# Editing a minibinder for a thioesterase superfamily protein

The target is a thioesterase superfamily protein from Pseudomonadota.

Target sequence: MVIQTFHGVVYPSHTDAMGHMTVQYYVAAFDQAMWHLVSRLGYDPLWRESRSEGWADVRYEIDFKAELRVGDLYTVESAVVDVGKSSLKSQHKLLGRDGTAAELLMTSVYFDLKERKSIPIPQSVRDGVRGLLESSEIGQAIAPPSGA

Starting binder sequence: GYTLRLIIDFRNDDIENLNPDAVKVEVEYTSPDGKEYTFEATLPILEPPVVIKTEDGVTLTVTVTADGIFTIDLVDKDNTIPAELKLENGVPLR

Co-folded model of the target and the binder:
């Protein structure tokens, strides 16, 4: 259910005078993660031009929990938390050396870029959500050795 | 260290028709010395910045430019905590 959606390192140019990664680079990592997530679910970015279809973000809830310094490696892990007719709620965690450094709960809608309104999530993307969850469940549901 | 929680609502009254005329922001900030602050702002798009300053000098500024650059800037003494997003027609799009 959780997938890795971005890997990064804190560059000197990403830090403030105190040597800590600034909030904008946490947000940039989450933005990268969201693009990777929807691609893994089966959204094709060429659909922006060919179908005028994309995603609109309607709500962010962001927690900044720990500082990162030059040279720190980090990973973003993403999960689908909920899917509605047009909406997708996703959770993204930015993980540093000491655990979660920041966390984002994002609500997005599948979006007609021309008419500027939400539209139903395509079935292929819904199938991608199901496939991601079933792949995790299949891995978890592999029967243990019998007995003990 | 400090902690910071941001809640940004780009569409508060009609998720089905995203033509927002305002962005709502909630900020929860805990300073390194443990003082807690809560801010709430509603920023109509293309309006002057919203500036909220506490009695002890913690300042929140929220802006949106005509080019769709949305910023949240929290200043507590020497700490400046900016967050920046690109909006298209009032929302982040992909």
């Amino acid at each position: 259910m959780v997938i890795q959606t971005f890997h990064g390192v804190v560059y000197p140019s990403h830090t403030d005078a105190m040597g800590h990664m600034t909030v904008q680079y946490y947000v940039a990592a989450f933005d990268q993660a969201m693009w990777h997530l929807v691609s893994r679910l089966g959204y094709d970015p060429l659909w922006r031009e060919s179908r005028s279809e994309g995603w609109a973000d309607v709500r962010y809830e962001i927690d900044f929990k720990a500082e990162l310094r030059v040279g720190d490696l980090y990973t973003v892990e993403s999960a689908v938390v909920d899917v509605g007719k047009s909406s997708l709620k996703s959770q993204h965690k930015l993980l540093g050396r000491d655990g979660t450094a920041a966390e984002l709960l994002m609500t997005s809608v599948y979006f007609d870029l021309k008419e500027r309104k939400s539209i139903p999530i395509p079935q292929s993307v819904r199938d991608g959500v199901r496939g991601l969850l079933e792949s995790s469940e299949i891995g978890q549901a592999i029967a243990p050795p019998s007995g003990a | 260290g400090y902690t910071l929680r941001l809640i940004i609502d780009f569409r508060n009254d009609d998720i089905e028709n995203l033509n927002p005329d305002a962005v709502k922001v909630e900020v929860e900030y805990t300073s390194p010395d443990g003082k807690e602050y809560t801010f709430e702002a509603t920023l109509p798009i293309l309006e002057p910045p919203v500036v909220i300053k506490t009695e002890d000098g913690v300042t929140l500024t929220v802006t949106v430019t005509a080019d769709g650059i949305f910023t949240i800037d929290l200043v507590d003494k020497d700490n400046t905590i900016p967050a920046e997003l690109k909006l298209e027609n009032g929302v982040p799009l992909r």

Every structure and binding outcome here is a prediction, with no measurement behind it.

## 1. L6→H/F10→Y

Binder L6 rests on target F64, and binder F10 on target V58 and Y60. How does L6→H/F10→Y compare with the starting design, the first incumbent?

Result: The candidate scores below it and is set aside. Both new residues keep those contacts and their backbone hydrogen bonds, while binder R11 now sits near the like charge of target R59. Added polarity may suit these hydrophobic contacts poorly, but the edits cannot be judged separately.

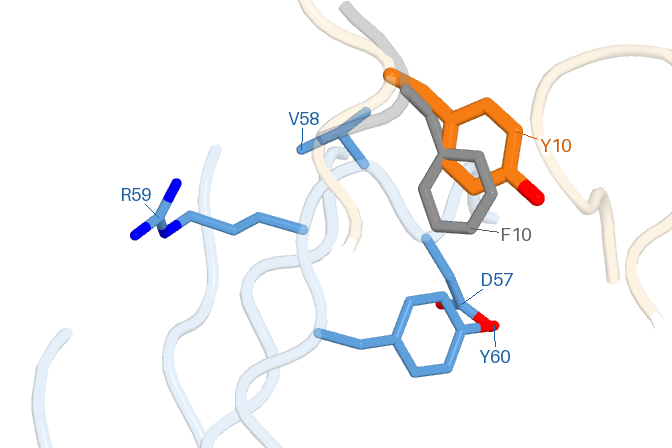
F10→Y beside target D57, V58, R59 and Y60, with the old side chain gray, the new one orange and target residues blue. Throughout, dashed lines are the polar contacts of just the one model drawn; some don't hold up in repeat predictions, and the text doesn't count them.

## 2. V91→L/L93→I

Binder V91 only grazes target A56 and D57, while binder L93 lies against target A56 and F111. What does V91→L/L93→I do?

Result: This candidate is more likely to bind, by the model, and becomes the incumbent. Binder I93 keeps the same partners, and L91 now reaches target F111. Leucine's extra length probably helps cover that aromatic ring, though either edit could contribute.

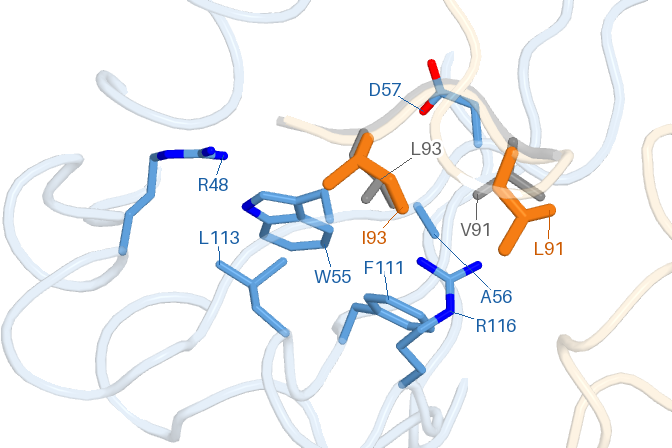
V91→L and L93→I with nearby target residues, including A56, D57 and F111.

## 3. I8→V/L91→I

Binder I8 meets target Y60 through both backbone and side chain, and binder L91 touches target F111. How does I8→V/L91→I fare?

Result: Binding is predicted to be weaker, so the incumbent stays. Binder V8 keeps only the backbone hydrogen bond, and I91 loses target F111. Both replacements are hydrophobic, which suggests that reach and shape matter too.

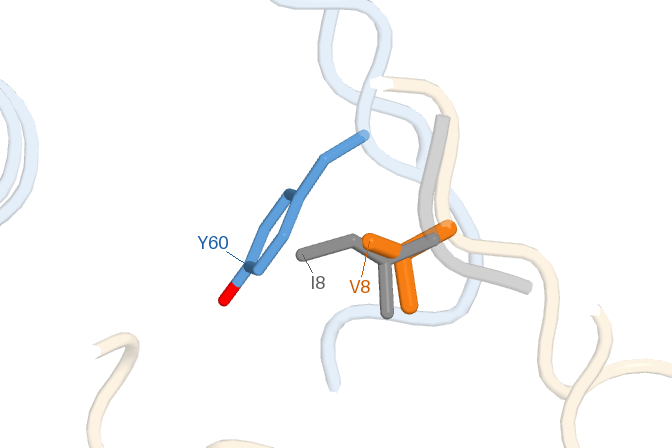
I8→V beside target Y60.

## 4. R11→G/N89→D

Binder R11 leans on target V58, and binder N89 lies against target R116, with a backbone hydrogen bond to it. What follows from R11→G/N89→D?

Result: The candidate scores about level with the incumbent, which is kept. Binder G11 trades packing for a backbone hydrogen bond with target V58, and binder D89 trades its hydrogen bond for a salt bridge with target R116. These exchanges may roughly cancel.

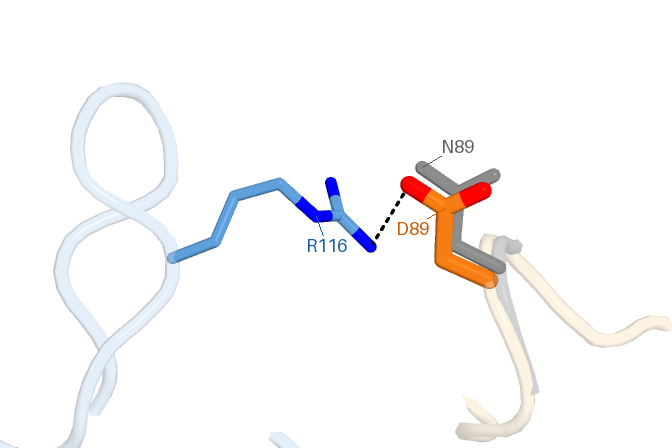
N89→D beside target R116.

## 5. F10→R

The ring of binder F10 sits against target V58 and Y60. Where does F10→R place the candidate?

Result: It scores below the incumbent and is dropped. Binder R10 holds the backbone bond to target V58 but loses the ring's packing, and binder I8 and L85 also lose their packing against target Y60. Phenylalanine seems to support a hydrophobic cluster that a flexible, charged side chain cannot.

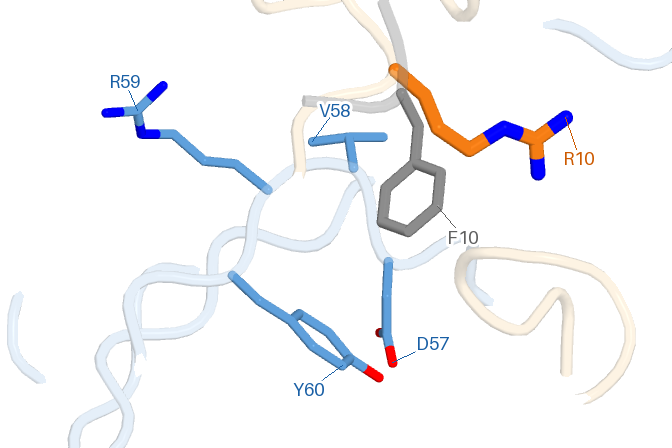
F10→R beside target D57, V58, R59 and Y60.

## 6. I8→Q/L85→F

Binder I8 and L85 both press against target Y60 from different strands. What is the effect of I8→Q/L85→F?

Result: The candidate is predicted to bind far more weakly, and the incumbent stands. Binder Q8 retains only its backbone bond, F85 touches target V23 instead, and binder F10 also loses target Y60. Binder L6 comes off target F64 as well. Stripping the hydrophobic cover from the tyrosine is the likely cost, though neither edit is tested alone.

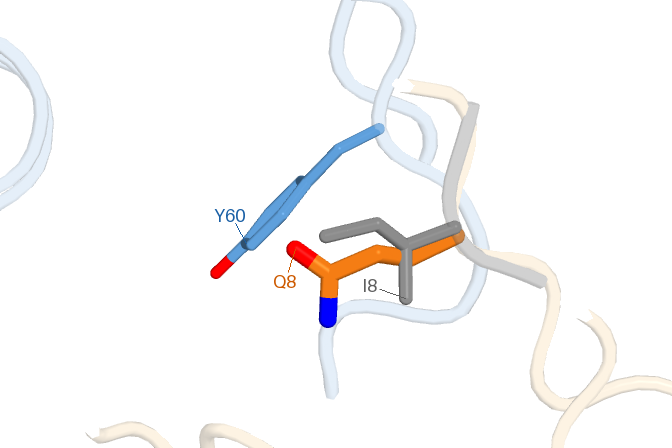
I8→Q beside target Y60.

## 7. N19→T/L91→N

Binder N19 only brushes target R116, whereas binder L91 rests on target F111. How does N19→T/L91→N compare?

Result: By the model, it is less likely to bind, and neither edit is kept. Binder T19 remains marginal, N91 has no stable partner, and R94 loses its packing against target W55. A short, polar asparagine is probably a poor substitute for leucine beside an aromatic ring.

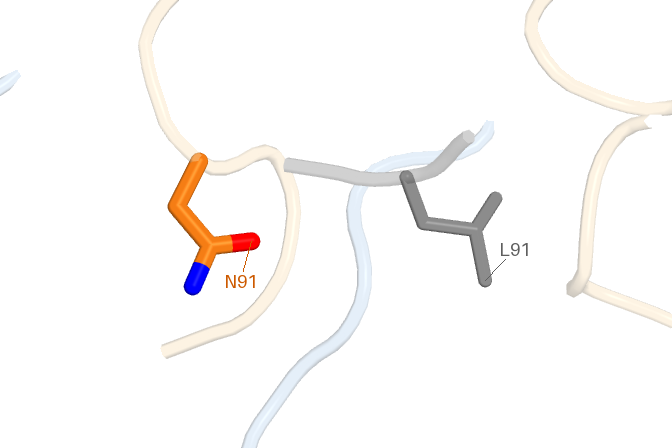
L91→N, with the old binder laid onto the new pose and no target residue close enough to draw.

## 8. G1→H

Binder G1, at the start of the chain, makes only glancing contact with target E67. Does G1→H change the prediction?

Result: The candidate scores below the incumbent, which stays. Binder H1 is just as marginal, so local contacts do not explain the drop. Farther away, binder I81, L85 and E88 lose contacts with target V23, Y60 and R116, respectively.

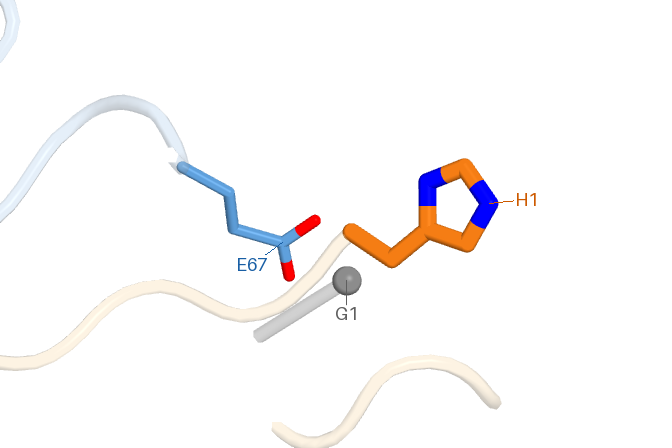
G1→H beside target E67.

## 9. L6→I/P92→E

Binder L6 touches target F64, and binder P92 lies against target D57, their backbones hydrogen-bonded. What happens with L6→I/P92→E?

Result: Weaker binding is predicted, and the edits are discarded. Both positions keep their contacts, but binder E92 brings a negative charge close to target D31, making repulsion a plausible cause. Binder L85 also shifts from target Y60 to V23 and V27, and a cost from L6→I cannot be excluded.

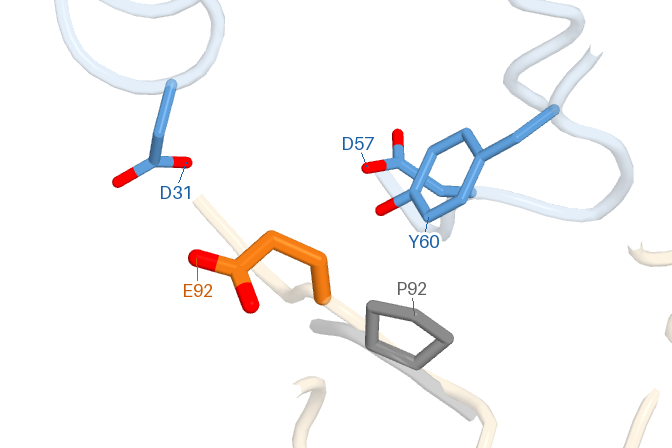
P92→E beside target D31, D57 and Y60.

## 10. I8→M/L91→M

Binder I8 contacts target Y60, and binder L91 contacts target F111. How does the double methionine candidate, I8→M/L91→M, score?

Result: It falls below the incumbent and is not adopted. Both contacts survive, and binder M91 adds target A56, while binder N89 loses its backbone hydrogen bond to target R116. Flexible methionines may cost more to hold in place, but the contacts give no clear explanation.

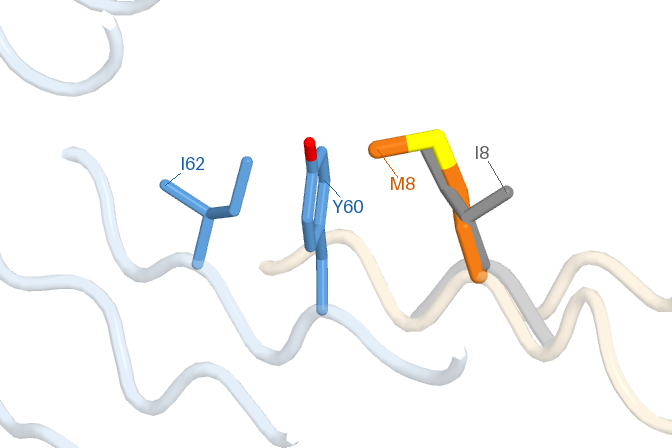
I8→M beside target Y60 and I62.

## 11. T3→I/I8→Y

Binder T3 scarcely reaches target F64, while binder I8 sits against target Y60. What comes of T3→I/I8→Y?

Result: The model rates this candidate less likely to bind, leaving the incumbent in place. Binder I3 stays peripheral, and Y8 keeps both packing and backbone bonding with target Y60. The contacts do not account for the loss, though a bulky ring may fit less comfortably than isoleucine.

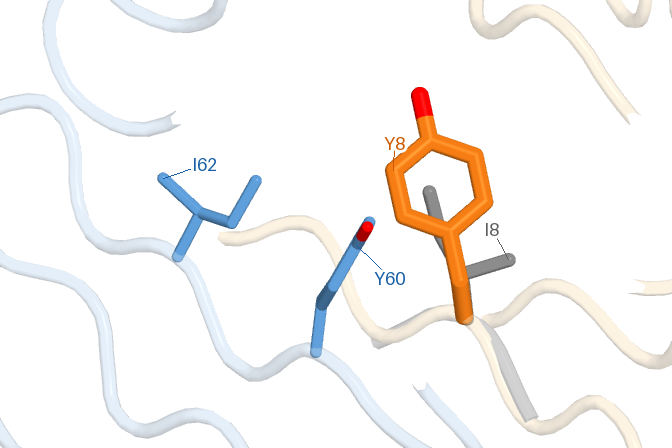
I8→Y beside target Y60 and I62.

## 12. A83→L

In the incumbent, binder A83 only skims V23, on a target helix. How does A83→L fare?

Result: The candidate is predicted to bind more tightly and becomes the incumbent. Binder L83 settles against target V23, Q24 and V27, and neighboring binder E84 gains a backbone hydrogen bond to target Q24. This single edit earns the credit, probably because leucine covers helix surface that alanine cannot reach.

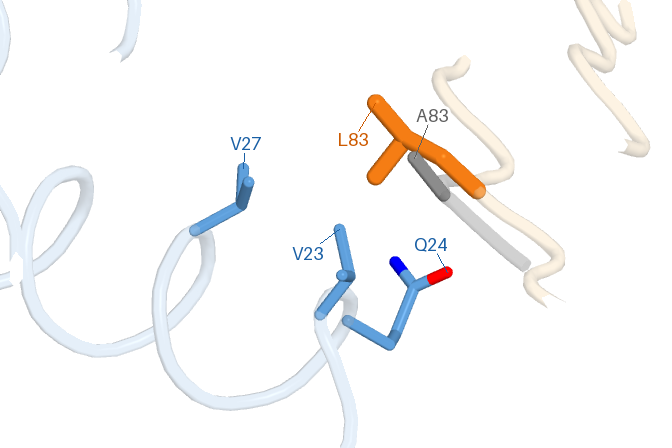
A83→L beside target V23, Q24 and V27.

## 13. L43→A/L46→G

Binder L43, in a strand, and L46, in a loop, make no lasting contact with the target. What does L43→A/L46→G do?

Result: It scores above the incumbent, and both edits are carried forward. Neither new residue engages the target, but binder L18 and N19 gain hydrogen bonds to target R116. An indirect adjustment of that binder loop is possible, although contacts at the edited sites explain nothing.

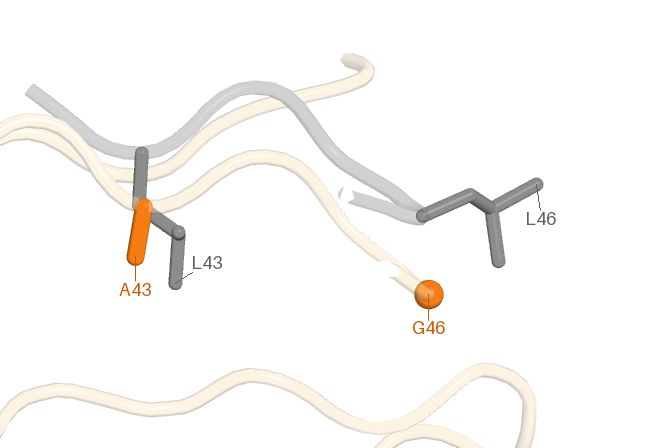
L43→A and L46→G, with no target residue close enough to draw.

## 14. F10→E/E88→D

Binder F10 covers target V58 and Y60, and binder E88 makes a backbone hydrogen bond to target R116. How does F10→E/E88→D compare?

Result: Predicted binding weakens, so the incumbent remains. Binder E10 gains a hydrogen bond to the backbone of target R59 but loses the ring's packing, and binder D88 adds a salt bridge to target R116. Binder L18 loses contacts with target V109 and R116. The new polar interactions apparently fail to repay these losses.

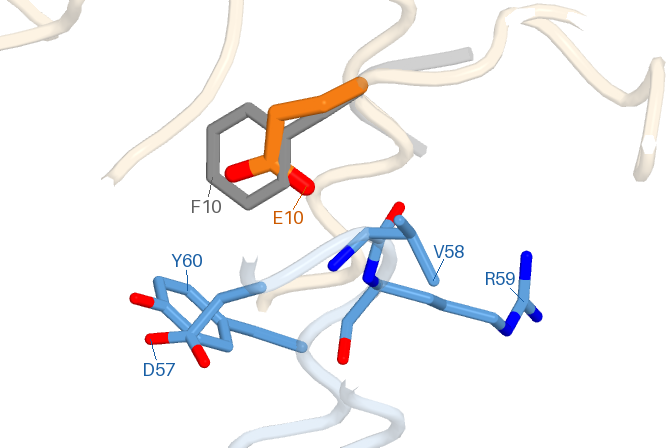
F10→E beside target D57, V58, R59 and Y60.

## 15. R11→S/E84→Q

Binder R11 touches target V58, and binder E84 has a backbone hydrogen bond to target Q24. Where does R11→S/E84→Q land?

Result: It roughly ties with the incumbent and is not kept. Both contacts persist, and binder S11 adds a backbone bond to target V58, while binder L18 and N19 lose their hydrogen bonds to target R116. The original side chains at the edited positions seem to contribute little.

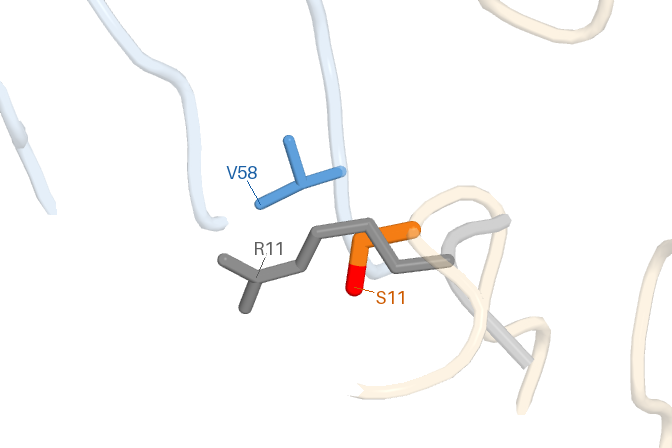
R11→S beside target V58.

## 16. T3→E

Binder T3 lies at the fringe of target F64 and K65. What is predicted for T3→E?

Result: Binding is about equally likely, by the model, and the incumbent stays. Binder E3 merely brushes target F64 and forms no salt bridge with K65. The position is probably too peripheral for this charge to matter.

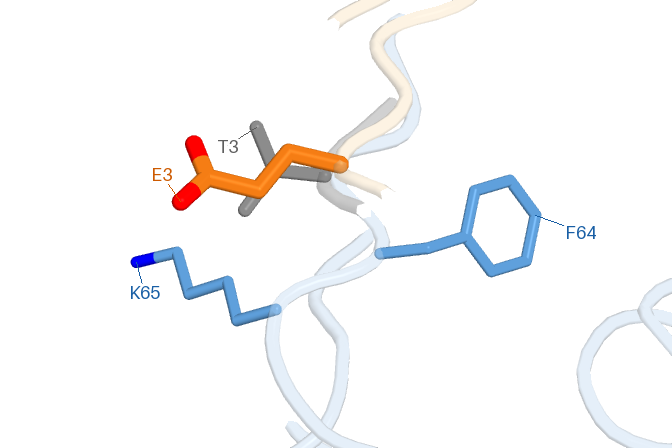
T3→E beside target F64 and K65.

## 17. G1→K/L18→W

Binder G1 grazes target E67, while binder L18 lies against target V109, F111, K117 and S118. How does G1→K/L18→W score?

Result: The candidate is about even with the incumbent, which is retained. Binder K1 now rests on target E67, and binder W18 keeps leucine's partners while adding packing against target R116. The site appears to tolerate a larger hydrophobic residue, though the added contacts bring no net gain.

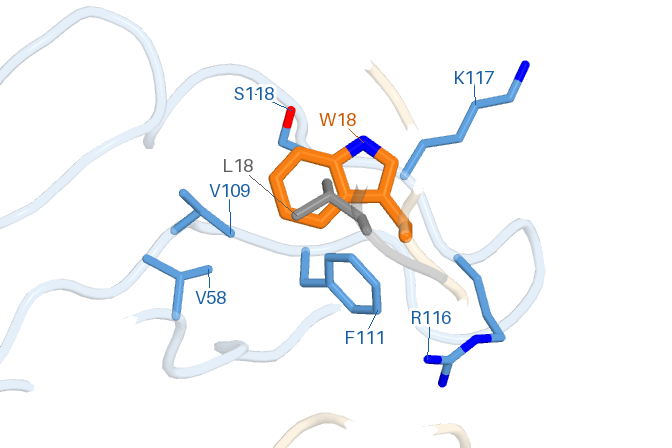
L18→W beside target V58, V109, F111, R116, K117 and S118.

## 18. R11→S

Binder R11 rests against target V58. What does R11→S do on its own?

Result: Predicted binding is essentially unchanged, and the edit is not adopted. Binder S11 still touches target V58, while binder N19 loses its hydrogen bond to target R116. Arginine's length and charge appear dispensable here, consistent with the earlier glycine and serine candidates.

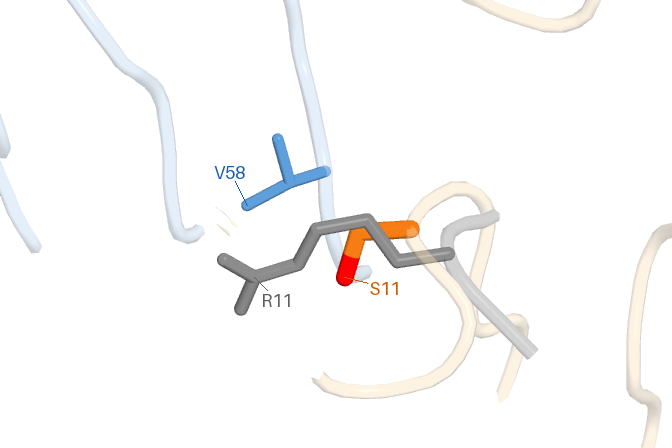
R11→S beside target V58.

## What the predictions favor

The best design is candidate 13, which carries L43→A/L46→G/A83→L/V91→L/L93→I. It scores far above the start, and its interface is predicted with confidence.

Final binder sequence: GYTLRLIIDFRNDDIENLNPDAVKVEVEYTSPDGKEYTFEATAPIGEPPVVIKTEDGVTLTVTVTADGIFTIDLVDKDNTIPLELKLENGLPIR

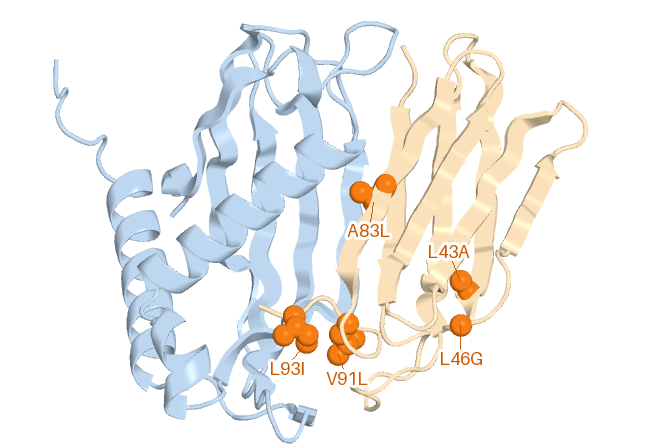
The final complex, with the target pale blue, the binder pale orange and side chains that differ from the start shown as orange spheres.

The predictions favor a binder that pairs with the target's strand. Binder L4, L6, I8 and F10 make backbone hydrogen bonds with target F64, I62, Y60 and V58. Alongside them, binder R5 forms salt bridges with target E61 and D63, and binder D9 with target R59.

Around target Y60, the preferred cover is hydrophobic: binder I8, F10 and L85. Every candidate that alters these scores lower, though only F10→R is tested alone. Leucine at binder position 83 extends the interface onto target V23, Q24 and V27.

Near target F111, the model favors binder L91 and I93 as a pair, although L91 is not among the final design's main contacts, along with a sizable hydrophobic residue at binder position 18. Binder R94 supplies a positive charge for target D31 and D57, while binder loops hydrogen-bond to target R116. Binder position 11 tolerates small residues, and trimming positions 43 and 46 together seems to help indirectly.

The predictions argue against charged residues at binder position 10, polar or differently shaped ones at 8 and 91, and an acidic one at 92, near target D31.